Target, a bacterial NifB/NifX family molybdenum-iron cluster-binding protein: MTIASTFDKETGDVFQHFGRTETFRIYTVEDGKITDKHDVSAAETGGHAALAPFLKEHGVSALIAGGIGGGARAALSSYGIALYPGVSGNADKAAEALANGTLIYDENATCHHHDGEHSCHHHGEGDGCHHSC

Starting nanobody: DVQLVESGGGLVQAGGSLGLSCAASGTIRKINKMGWYRQAPGKQREMVATSDSAGLPFYADSAKGRFTISRDNAKNTVYLQMNSLKPEDTAVYYCNYVYPIRPGEAAEYWGQGTQVTVSS

Structure prediction before any mutation:
Amino acid sequence: MTIASTFDKETGDVFQHFGRTETFRIYTVEDGKITDKHDVSAAETGGHAALAPFLKEHGVSALIAGGIGGGARAALSSYGIALYPGVSGNADKAAEALANGTLIYDENATCHHHDGEHSCHHHGEGDGCHHSC
Amino acid sequence: DVQLVESGGGLVQAGGSLGLSCAASGTIRKINKMGWYRQAPGKQREMVATSDSAGLPFYADSAKGRFTISRDNAKNTVYLQMNSLKPEDTAVYYCNYVYPIRPGEAAEYWGQGTQVTVSS
């Protein structure tokens, strides 16, 4: 089985902005254990809408992520990719925890709308707040 | 605080099939893993198959292609369909329930076990 994490190459952590993810770490799981890992670049995918089919092309069955928007959730679901959102910290440890069934994640995590993240304010002629995950 | 009730074990001829069931009750957590482990006489307990609350399955190599795990989250019940049974599948099968408490720490519960015997 193949699982992936959004990956911050500088820290080794789960990258917190799904739609801005440039690197995924791909893990192979056998008998409930991680047996291989490698990185794949998503920098050439042409935007966040292409990330779900990109993951499916790499055989990914499950994704560990931080913040993620509703459109990306729907896309991952349509490709049969299980989502484990609201994860932070070391990506390799998160993948091991997923394989062991001990991963703590937040099904309701959204990208940066909550708990002191950027808030949108509207004035004037009806322009909405814009943000991306 | 979780009780597990297994059912479906028994005696079957080689090449036959059995379905196991395990219902969890008590203090149920939304994020959890349920699964089946087995222990044959003189051997260590080994994982057979697990399914987490998101439905992601894991199988031991010995189970792949023959066994299917599924779950009903509304009933807090996990199922193991075992096909093409072999004498080496003879063991006590234990239901397992795990939920995370904090990073790196989980609570774990076990059923009493159900005997599966595969005769040649």
């Amino acid at each position: 089985m193949t699982i992936a994490s959004t990956f911050d190459k500088e820290t080794g952590d789960v990258f917190q902005h799904f739609g801005r993810t440039e690197t995924f770490r791909i893990y192979t799981v056998e008998d409930g254990k991680i047996t291989d890992k490698h990185d794949v670049s998503a920098a050439e995918t042409g935007g966040h809408a292409a990330l779900a089919p990109f993951l499916k092309e790499h055989g990914v069955s499950a994704l560990i992520a931080g913040g993620i928007g509703g459109g990306a959730r729907a896309a991952l679901s349509s490709y049969g990719i299980a989502l484990y959102p609201g994860v932070s910290g070391n990506a390799d440890k998160a993948a091991e925890a997923l394989a062991n069934g001990t991963l703590i994640y937040d099904e309701n995590a959204t990208c940066h709308h909550h708990d002191g993240e950027h808030s949108c304010h509207h004035h004037g002629e009806g322009d909405g707040c814009h943000h991306s995950c | 605080d979780v009780q597990l009730v297994e059912s479906g074990g028994g005696l079957v001829q080689a090449g036959g099939s059995l379905g196991l069931s395990c219902a969890a009750s008590g203090t149920i957590r939304k994020i959890n893993k349920m699964g089946w482990y087995r222990q044959a006489p003189g051997k260590q307990r080994e994982m057979v198959a697990t399914s987490d609350s998101a439905g992601l399955p894991f199988y031991a190599d010995s189970a792949k292609g023959r066994f299917t795990i599924s779950r009903d989250n509304a009933k807090n019940t996990v199922y193991l369909q075992m096909n093409s049974l072999k004498p080496e599948d003879t063991a006590v099968y234990y239901c397992n329930y795990v939920y995370p408490i904090r990073p790196g720490e989980a609570a774990e519960y076990w059923g009493q076990g159900t005997q599966v015997t595969v005769s040649s």

Residues are numbered sequentially along each chain, without an antibody numbering scheme. All structures and outcomes here are computed predictions, plausible but untested by experiment.

The site spanned several strands of the target, the end of a helix and nearby loops. From the nanobody's CDR2, Leu56 and Phe58 covered a hydrophobic patch formed by the target's Met1, Val29, Ala62, Tyr84, Leu98 and Ala99, while Asp52 hydrogen-bonded to Tyr84. CDR1 and CDR3 met the target's stretch from Asn100 to Glu107, and the framework residues Met47 and Asp61 lay against its Asp31.

Each candidate was built from, and compared with, the incumbent, meaning the best design up to that point.

## Candidate 1: position 54

Replacing alanine 54 with glycine in CDR2 was predicted to weaken binding. The alanine's methyl group had rested against the target's Tyr84, and the variant could not be placed reliably. Glycine removes that group and makes a loop more flexible, either of which may have contributed. The starting design remained the incumbent.

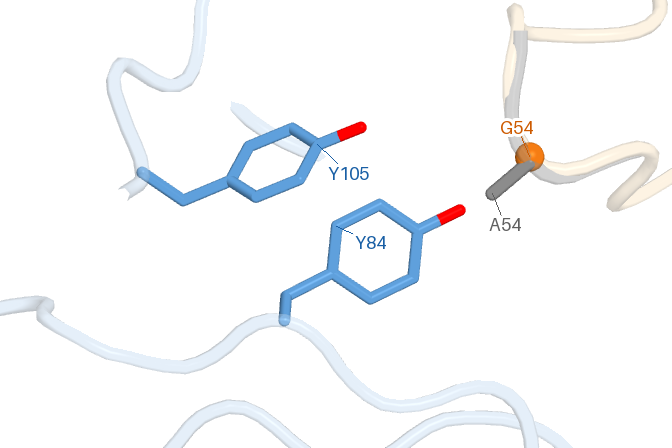
Alanine 54 to glycine beside the target's Tyr84 and Tyr105, with the old side chain in gray, the new residue in orange and target residues in blue. Here and below, any dashes link polar atoms that lie close in one sampled model; the discussion ignores those that don't recur across predictions.

## Candidate 2: position 103

Proline 103 to glutamate, in CDR3, was predicted to strengthen binding. The proline had lain against the target's Ile104, which the glutamate only grazed, so the contacts did not explain the gain. Releasing proline's backbone constraint may have suited the loop. This candidate became the incumbent.

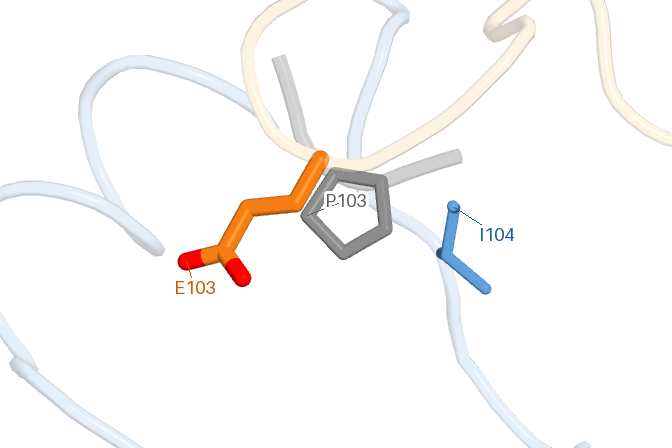
Proline 103 to glutamate near the target's Ile104.

## Candidate 3: positions 32, 58 and 106

Together, asparagine 32 to leucine, phenylalanine 58 to leucine and alanine 106 to glycine were predicted to weaken binding greatly. In the incumbent, Asn32 of CDR1 had skimmed the target's Gly101, Phe58 had covered its Met1, Val29 and Ala99, and Ala106 of CDR3 had leaned on its Thr102. With all three loops altered and no dependable model of the complex, the loss could not be assigned to one replacement. The candidate was dropped.

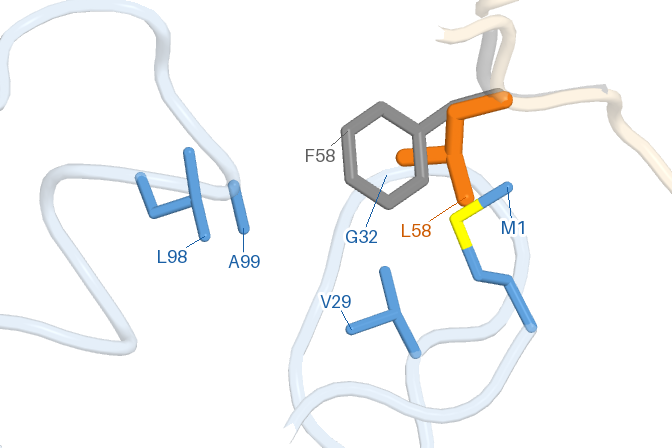
Phenylalanine 58 to leucine, with the variant overlaid on the earlier pose, near the target's Met1, Val29 and Ala99.

## Candidate 4: position 58

A large loss of binding was predicted for phenylalanine 58 to tyrosine. The variant's placement was uncertain, but its only chemical difference was a hydroxyl on the ring that had contacted the target's Met1, Val29 and Ala99. That nonpolar surface may have offered the hydroxyl neither room nor a hydrogen-bonding partner. Phenylalanine stayed.

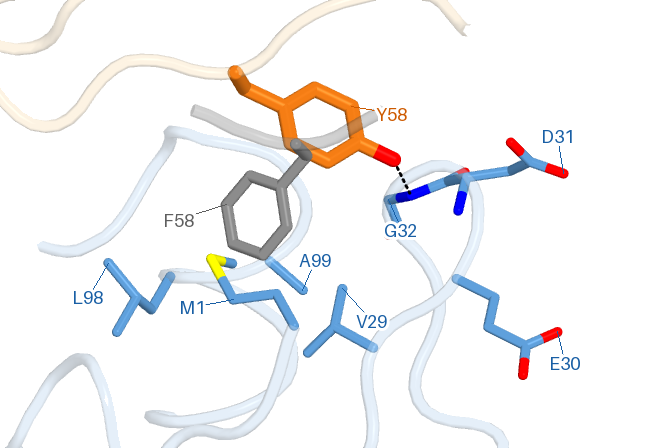
Phenylalanine 58 to tyrosine among the target's Met1, Val29, Asp31 and Ala99.

## Candidate 5: position 54

Alanine 54 to glycine, now alongside Glu103, was again predicted to weaken binding. As before, it removed the methyl group that met the target's Tyr84 and left no trustworthy binding geometry. The change in CDR3 had apparently done nothing to offset this, and the incumbent stood.

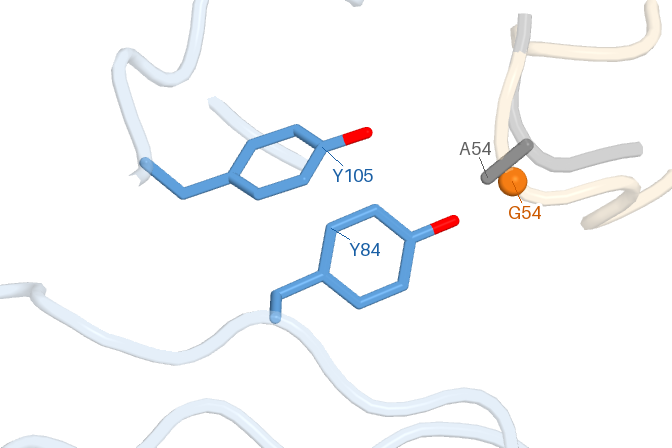
Alanine 54 to glycine next to the target's Tyr84 and Tyr105.

## Candidate 6: position 53

With serine 53 changed to threonine in CDR2, binding was predicted to weaken. The serine had made only slight contact with the target's Tyr105, and the variant's position on the target was unresolved. Threonine's branched side chain may have fitted this version of the loop poorly, though the contacts offered no explanation. It was not kept.

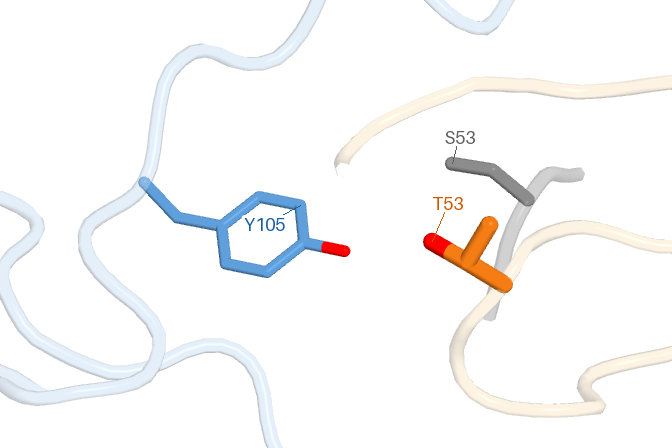
Serine 53 to threonine near the target's Tyr105.

## Candidate 7: positions 31, 32 and 52

The combination of isoleucine 31 to methionine, asparagine 32 to leucine and aspartate 52 to tryptophan was predicted to weaken binding severely. Ile31 had rested on the target's Tyr105, Asn32 had brushed its Gly101, and Asp52 had hydrogen-bonded to its Tyr84. No credible complex emerged. Trading a small hydrogen-bond acceptor for a bulky indole was a plausible cause, but it was not tested alone. All three were discarded.

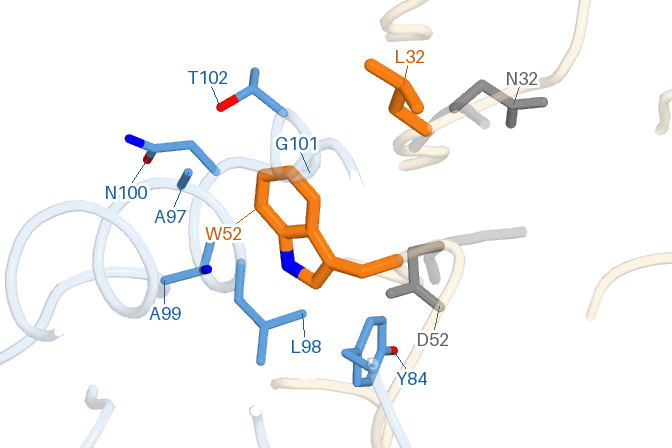
Aspartate 52 to tryptophan and asparagine 32 to leucine, superimposed on the earlier pose, near the target's Tyr84, Asn100 and Gly101.

## Candidate 8: positions 54, 57 and 58

The CDR2 replacements alanine 54 to glycine, proline 57 to threonine and phenylalanine 58 to leucine were together predicted to strengthen binding greatly. Leu58 kept the phenylalanine's contacts with the target's Met1, Val29 and Ala99. Gly54 only skimmed the target's Ala82, Tyr84 and Tyr105, and Thr57 touched its Met1 more lightly than proline had.

The new contacts arose at unchanged residues. The binder's Leu56 gave up contact with the target's Ala62 but gained a backbone hydrogen bond to Tyr84, and the binder's Pro100 reached the target's Leu103. Since Gly54 alone had been unfavorable, the replacements probably cooperated, perhaps letting the loop settle differently. All three passed into the new incumbent.

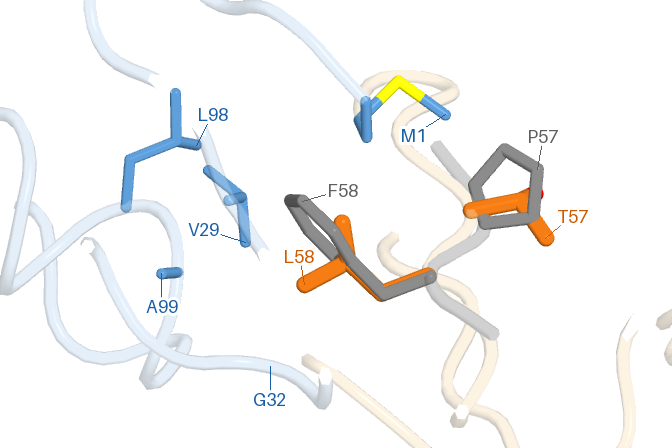
Phenylalanine 58 to leucine and proline 57 to threonine by the target's Met1, Val29 and Ala99.

## Candidate 9: positions 33, 57 and 98

Binding was predicted to weaken sharply with lysine 33 to glutamate, threonine 57 to leucine and valine 98 to leucine. Lys33 of CDR1 had hydrogen-bonded to the backbone of the target's Asn100, whereas Thr57 and the CDR3 residue Val98 had made only glancing contacts. Glutamate cannot donate a hydrogen bond to a backbone carbonyl, which made the charge reversal a suspect. Without a reliable structure or separate tests, that remained an inference. The incumbent was retained.

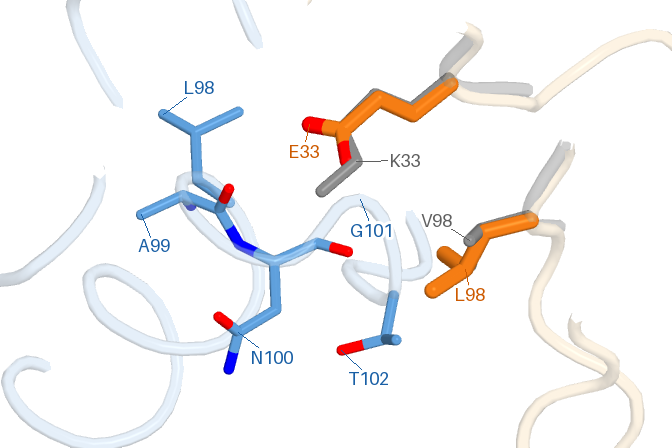
Lysine 33 to glutamate and valine 98 to leucine, overlaid on the earlier pose, beside the target's Asn100, Gly101 and Thr102.

## Candidate 10: position 54

Glycine 54 to leucine was predicted to weaken binding substantially. Leucine pressed against the target's Tyr84 and Tyr105, which glycine had only approached. However, the backbone hydrogen bond from the binder's Leu56 to Tyr84 disappeared, as did the contact between the binder's Pro100 and the target's Leu103. Added local contact seemingly came at the expense of the wider fit, and glycine stayed.

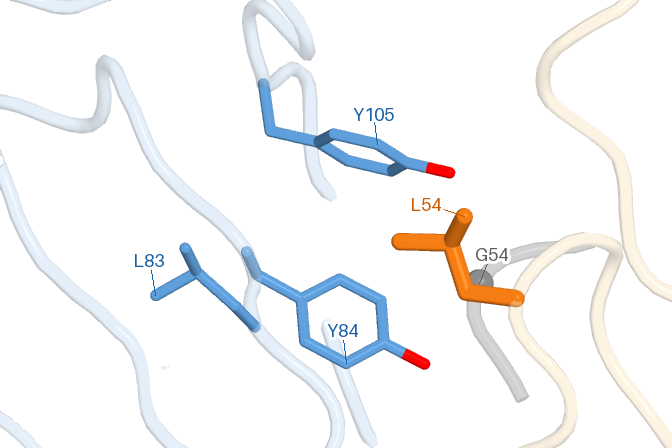
Glycine 54 to leucine by the target's Leu83, Tyr84 and Tyr105.

## Candidate 11: positions 56, 102 and 106

Leucine 56 to histidine, arginine 102 to methionine and alanine 106 to threonine were jointly predicted to weaken binding by a wide margin. Leu56 had sat against the target's Met1 and Leu98, Arg102 of CDR3 had grazed its Ile104, and Ala106 had contacted its Thr102. The variant found no well-defined placement. A polar ring in the hydrophobic patch could account for this, although the CDR3 replacements could not be excluded. None was carried forward.

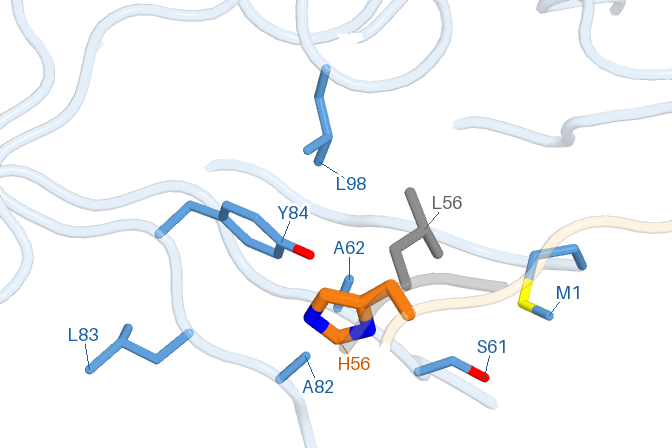
Leucine 56 to histidine, laid over the earlier pose, among the target's Met1, Ala62, Tyr84 and Leu98.

## Candidate 12: positions 31, 33 and 58

Much weaker binding was predicted for isoleucine 31 to methionine combined with lysine 33 to glutamine and leucine 58 to asparagine. Met31 preserved contact with the target's Tyr105. Gln33 still met Gly101 but lost the hydrogen bond to the target's Asn100, and Asn58 kept Met1 while losing Val29 and Ala99. The binder's Leu56 regained the target's Ala62, but its Pro100 parted from the target's Leu103. The losses pointed to positions 33 and 58 without separating their effects. The candidate was set aside.

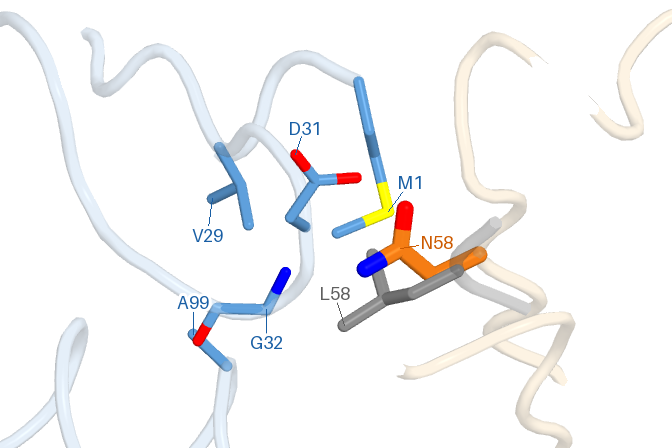
Leucine 58 to asparagine near the target's Met1, Val29 and Ala99.

## Candidate 13: position 54

Changing glycine 54 to serine was predicted to weaken binding markedly. Serine contacted the target's Tyr84 and formed a new hydrogen bond to its Tyr105, so the contacts did not account for the loss. Taken with the leucine result, this suggested that the revised CDR2 needed glycine's small size or backbone freedom. The incumbent was unchanged.

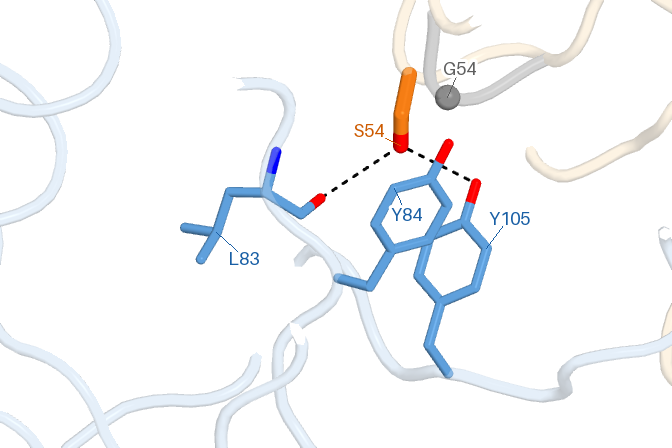
Glycine 54 to serine beside the target's Tyr84 and Tyr105.

## Candidate 14: position 31

For isoleucine 31 to tryptophan, the prediction was a steep weakening of binding. The larger side chain kept contact with the target's Tyr105 and extended to its Glu107, but the binder's Pro100 lost the target's Leu103. The indole may have nudged the neighboring CDR3 away from the surface. Isoleucine was kept.

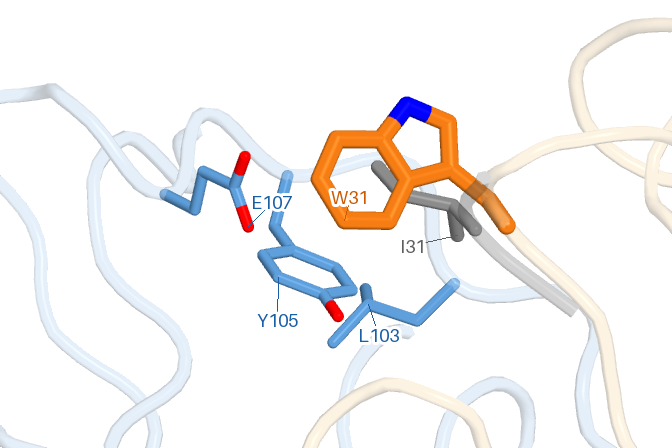
Isoleucine 31 to tryptophan near the target's Leu103, Tyr105 and Glu107.

## Candidate 15: position 33

Lysine 33 to arginine was predicted to strengthen binding. Arginine preserved lysine's contacts with the target's Asn100 and Gly101, including the hydrogen bond to the Asn100 backbone, and added one to the backbone of Ala99. These residues end a helix, where exposed carbonyls tend to favor a positive group with several hydrogen-bond donors. That likely explained the gain, and the candidate became the incumbent.

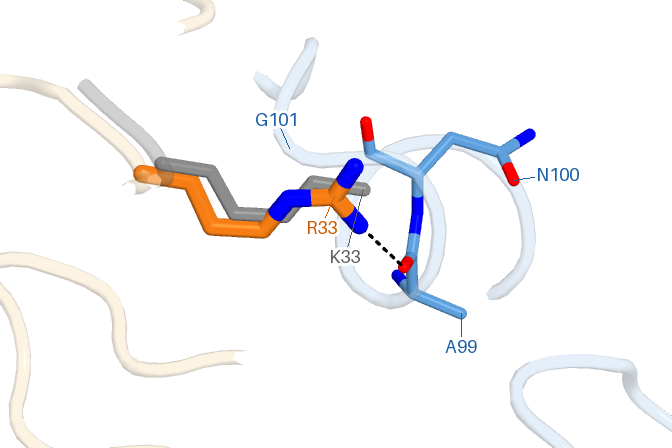
Lysine 33 to arginine at the target's Ala99, Asn100 and Gly101.

## Candidate 16: position 53

Serine 53 to threonine, in this incumbent, was predicted to leave binding essentially unchanged. Both residues made only faint contact with the target's Tyr105. The earlier penalty for this replacement therefore seemed to depend on the surrounding sequence. With nothing gained, serine remained.

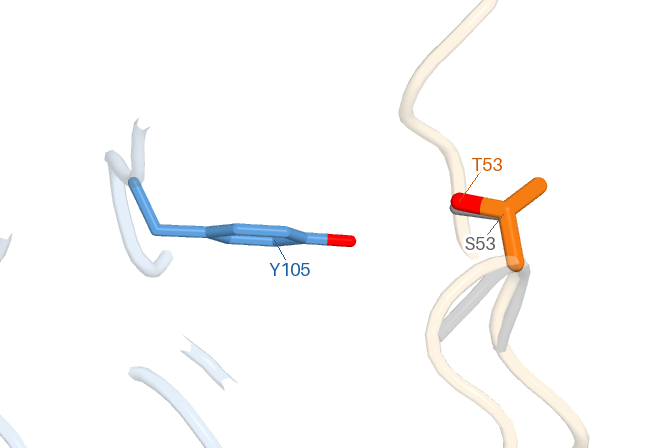
Serine 53 to threonine alongside the target's Tyr105.

## Candidate 17: position 55

Replacing glycine 55 with isoleucine in CDR2 was predicted to weaken binding drastically. Glycine had lain just within reach of the target's Ala82 and Tyr84, and the variant could not be positioned with confidence. A bulky, branched residue may have crowded those neighbors or distorted the turn leading into the binder's Leu56. The replacement was rejected.

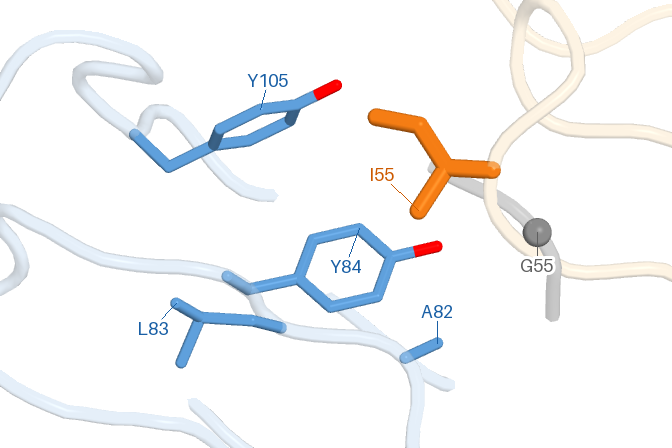
Glycine 55 to isoleucine near the target's Ala82, Tyr84 and Tyr105.

## Candidate 18: position 56

A major weakening of binding was predicted for leucine 56 to aspartate. Leucine had nestled among the target's Met1, Tyr84 and Leu98 while its backbone hydrogen-bonded to Tyr84. The variant gave no reliable complex, probably because burying a carboxylate among nonpolar groups is costly. This agreed with the result for the candidate containing histidine here, and leucine stayed.

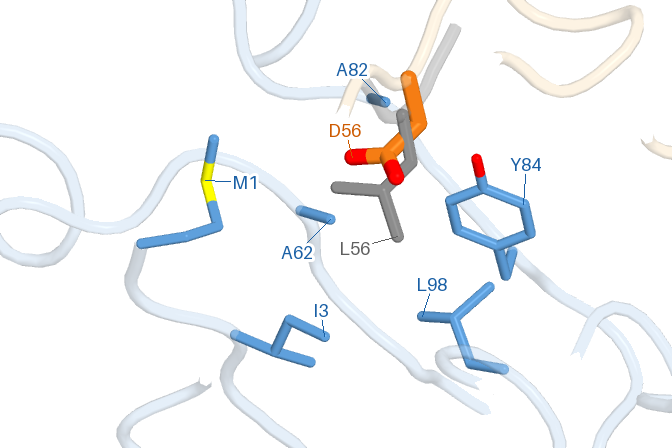
Leucine 56 to aspartate, superimposed on the earlier pose, among the target's Met1, Ile3, Tyr84 and Leu98.

## The resulting design

The best design overall was candidate 15: DVQLVESGGGLVQAGGSLGLSCAASGTIRKINRMGWYRQAPGKQREMVATSDSGGLTLYADSAKGRFTISRDNAKNTVYLQMNSLKPEDTAVYYCNYVYPIREGEAAEYWGQGTQVTVSS

It differed from the start by lysine 33 to arginine, alanine 54 to glycine, proline 57 to threonine, phenylalanine 58 to leucine and proline 103 to glutamate. Its interface was modelled with confidence, and it was predicted to bind far more strongly than the starting nanobody.

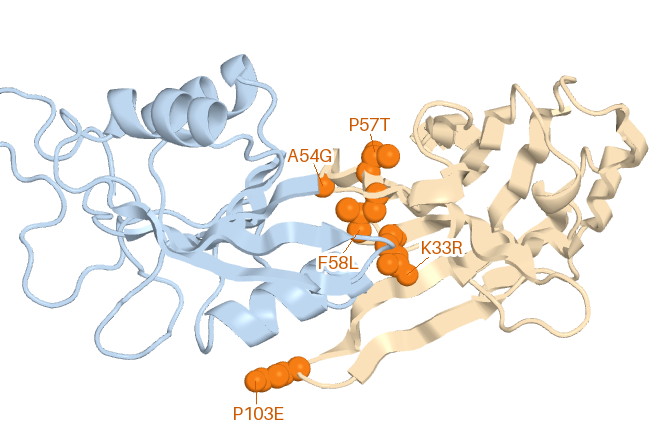
The whole final complex, with the target in pale blue, the binder in pale orange and the side chains that differ from the start as orange spheres.

## What the target asks of a binder

The predictions favored nonpolar side chains at binder positions 56 and 58, both leucine in the best design, over the target's Met1, Val29, Tyr84, Leu98 and Ala99. At position 33 they favored a long, positive hydrogen-bond donor, preferably arginine, facing the backbone of the target's Ala99 and Asn100. They also favored glycine at 54 and 55, although Gly54 was beneficial only as part of a set with Thr57 and Leu58. Glutamate was preferred to proline at 103, for no evident contact reason.

Supporting contacts came from the binder's Asp52 at the target's Tyr84, Ile31 at Tyr105 and Lys30 in a salt bridge with Glu107. The binder's Pro100 and Ala106 lay along the target's loop from Thr102 to Ile104, and its Met47 and Asp61 met Asp31 despite the like charges of the two aspartates. Of these, only Ile31 was varied alone.

The predictions argued against polar or charged groups on the hydrophobic patch, side chains at 54 or 55 in the revised loop, and tryptophan at 31. They also argued against accepting a new local contact at the cost of the Leu56 backbone hydrogen bond or the fit of CDR3.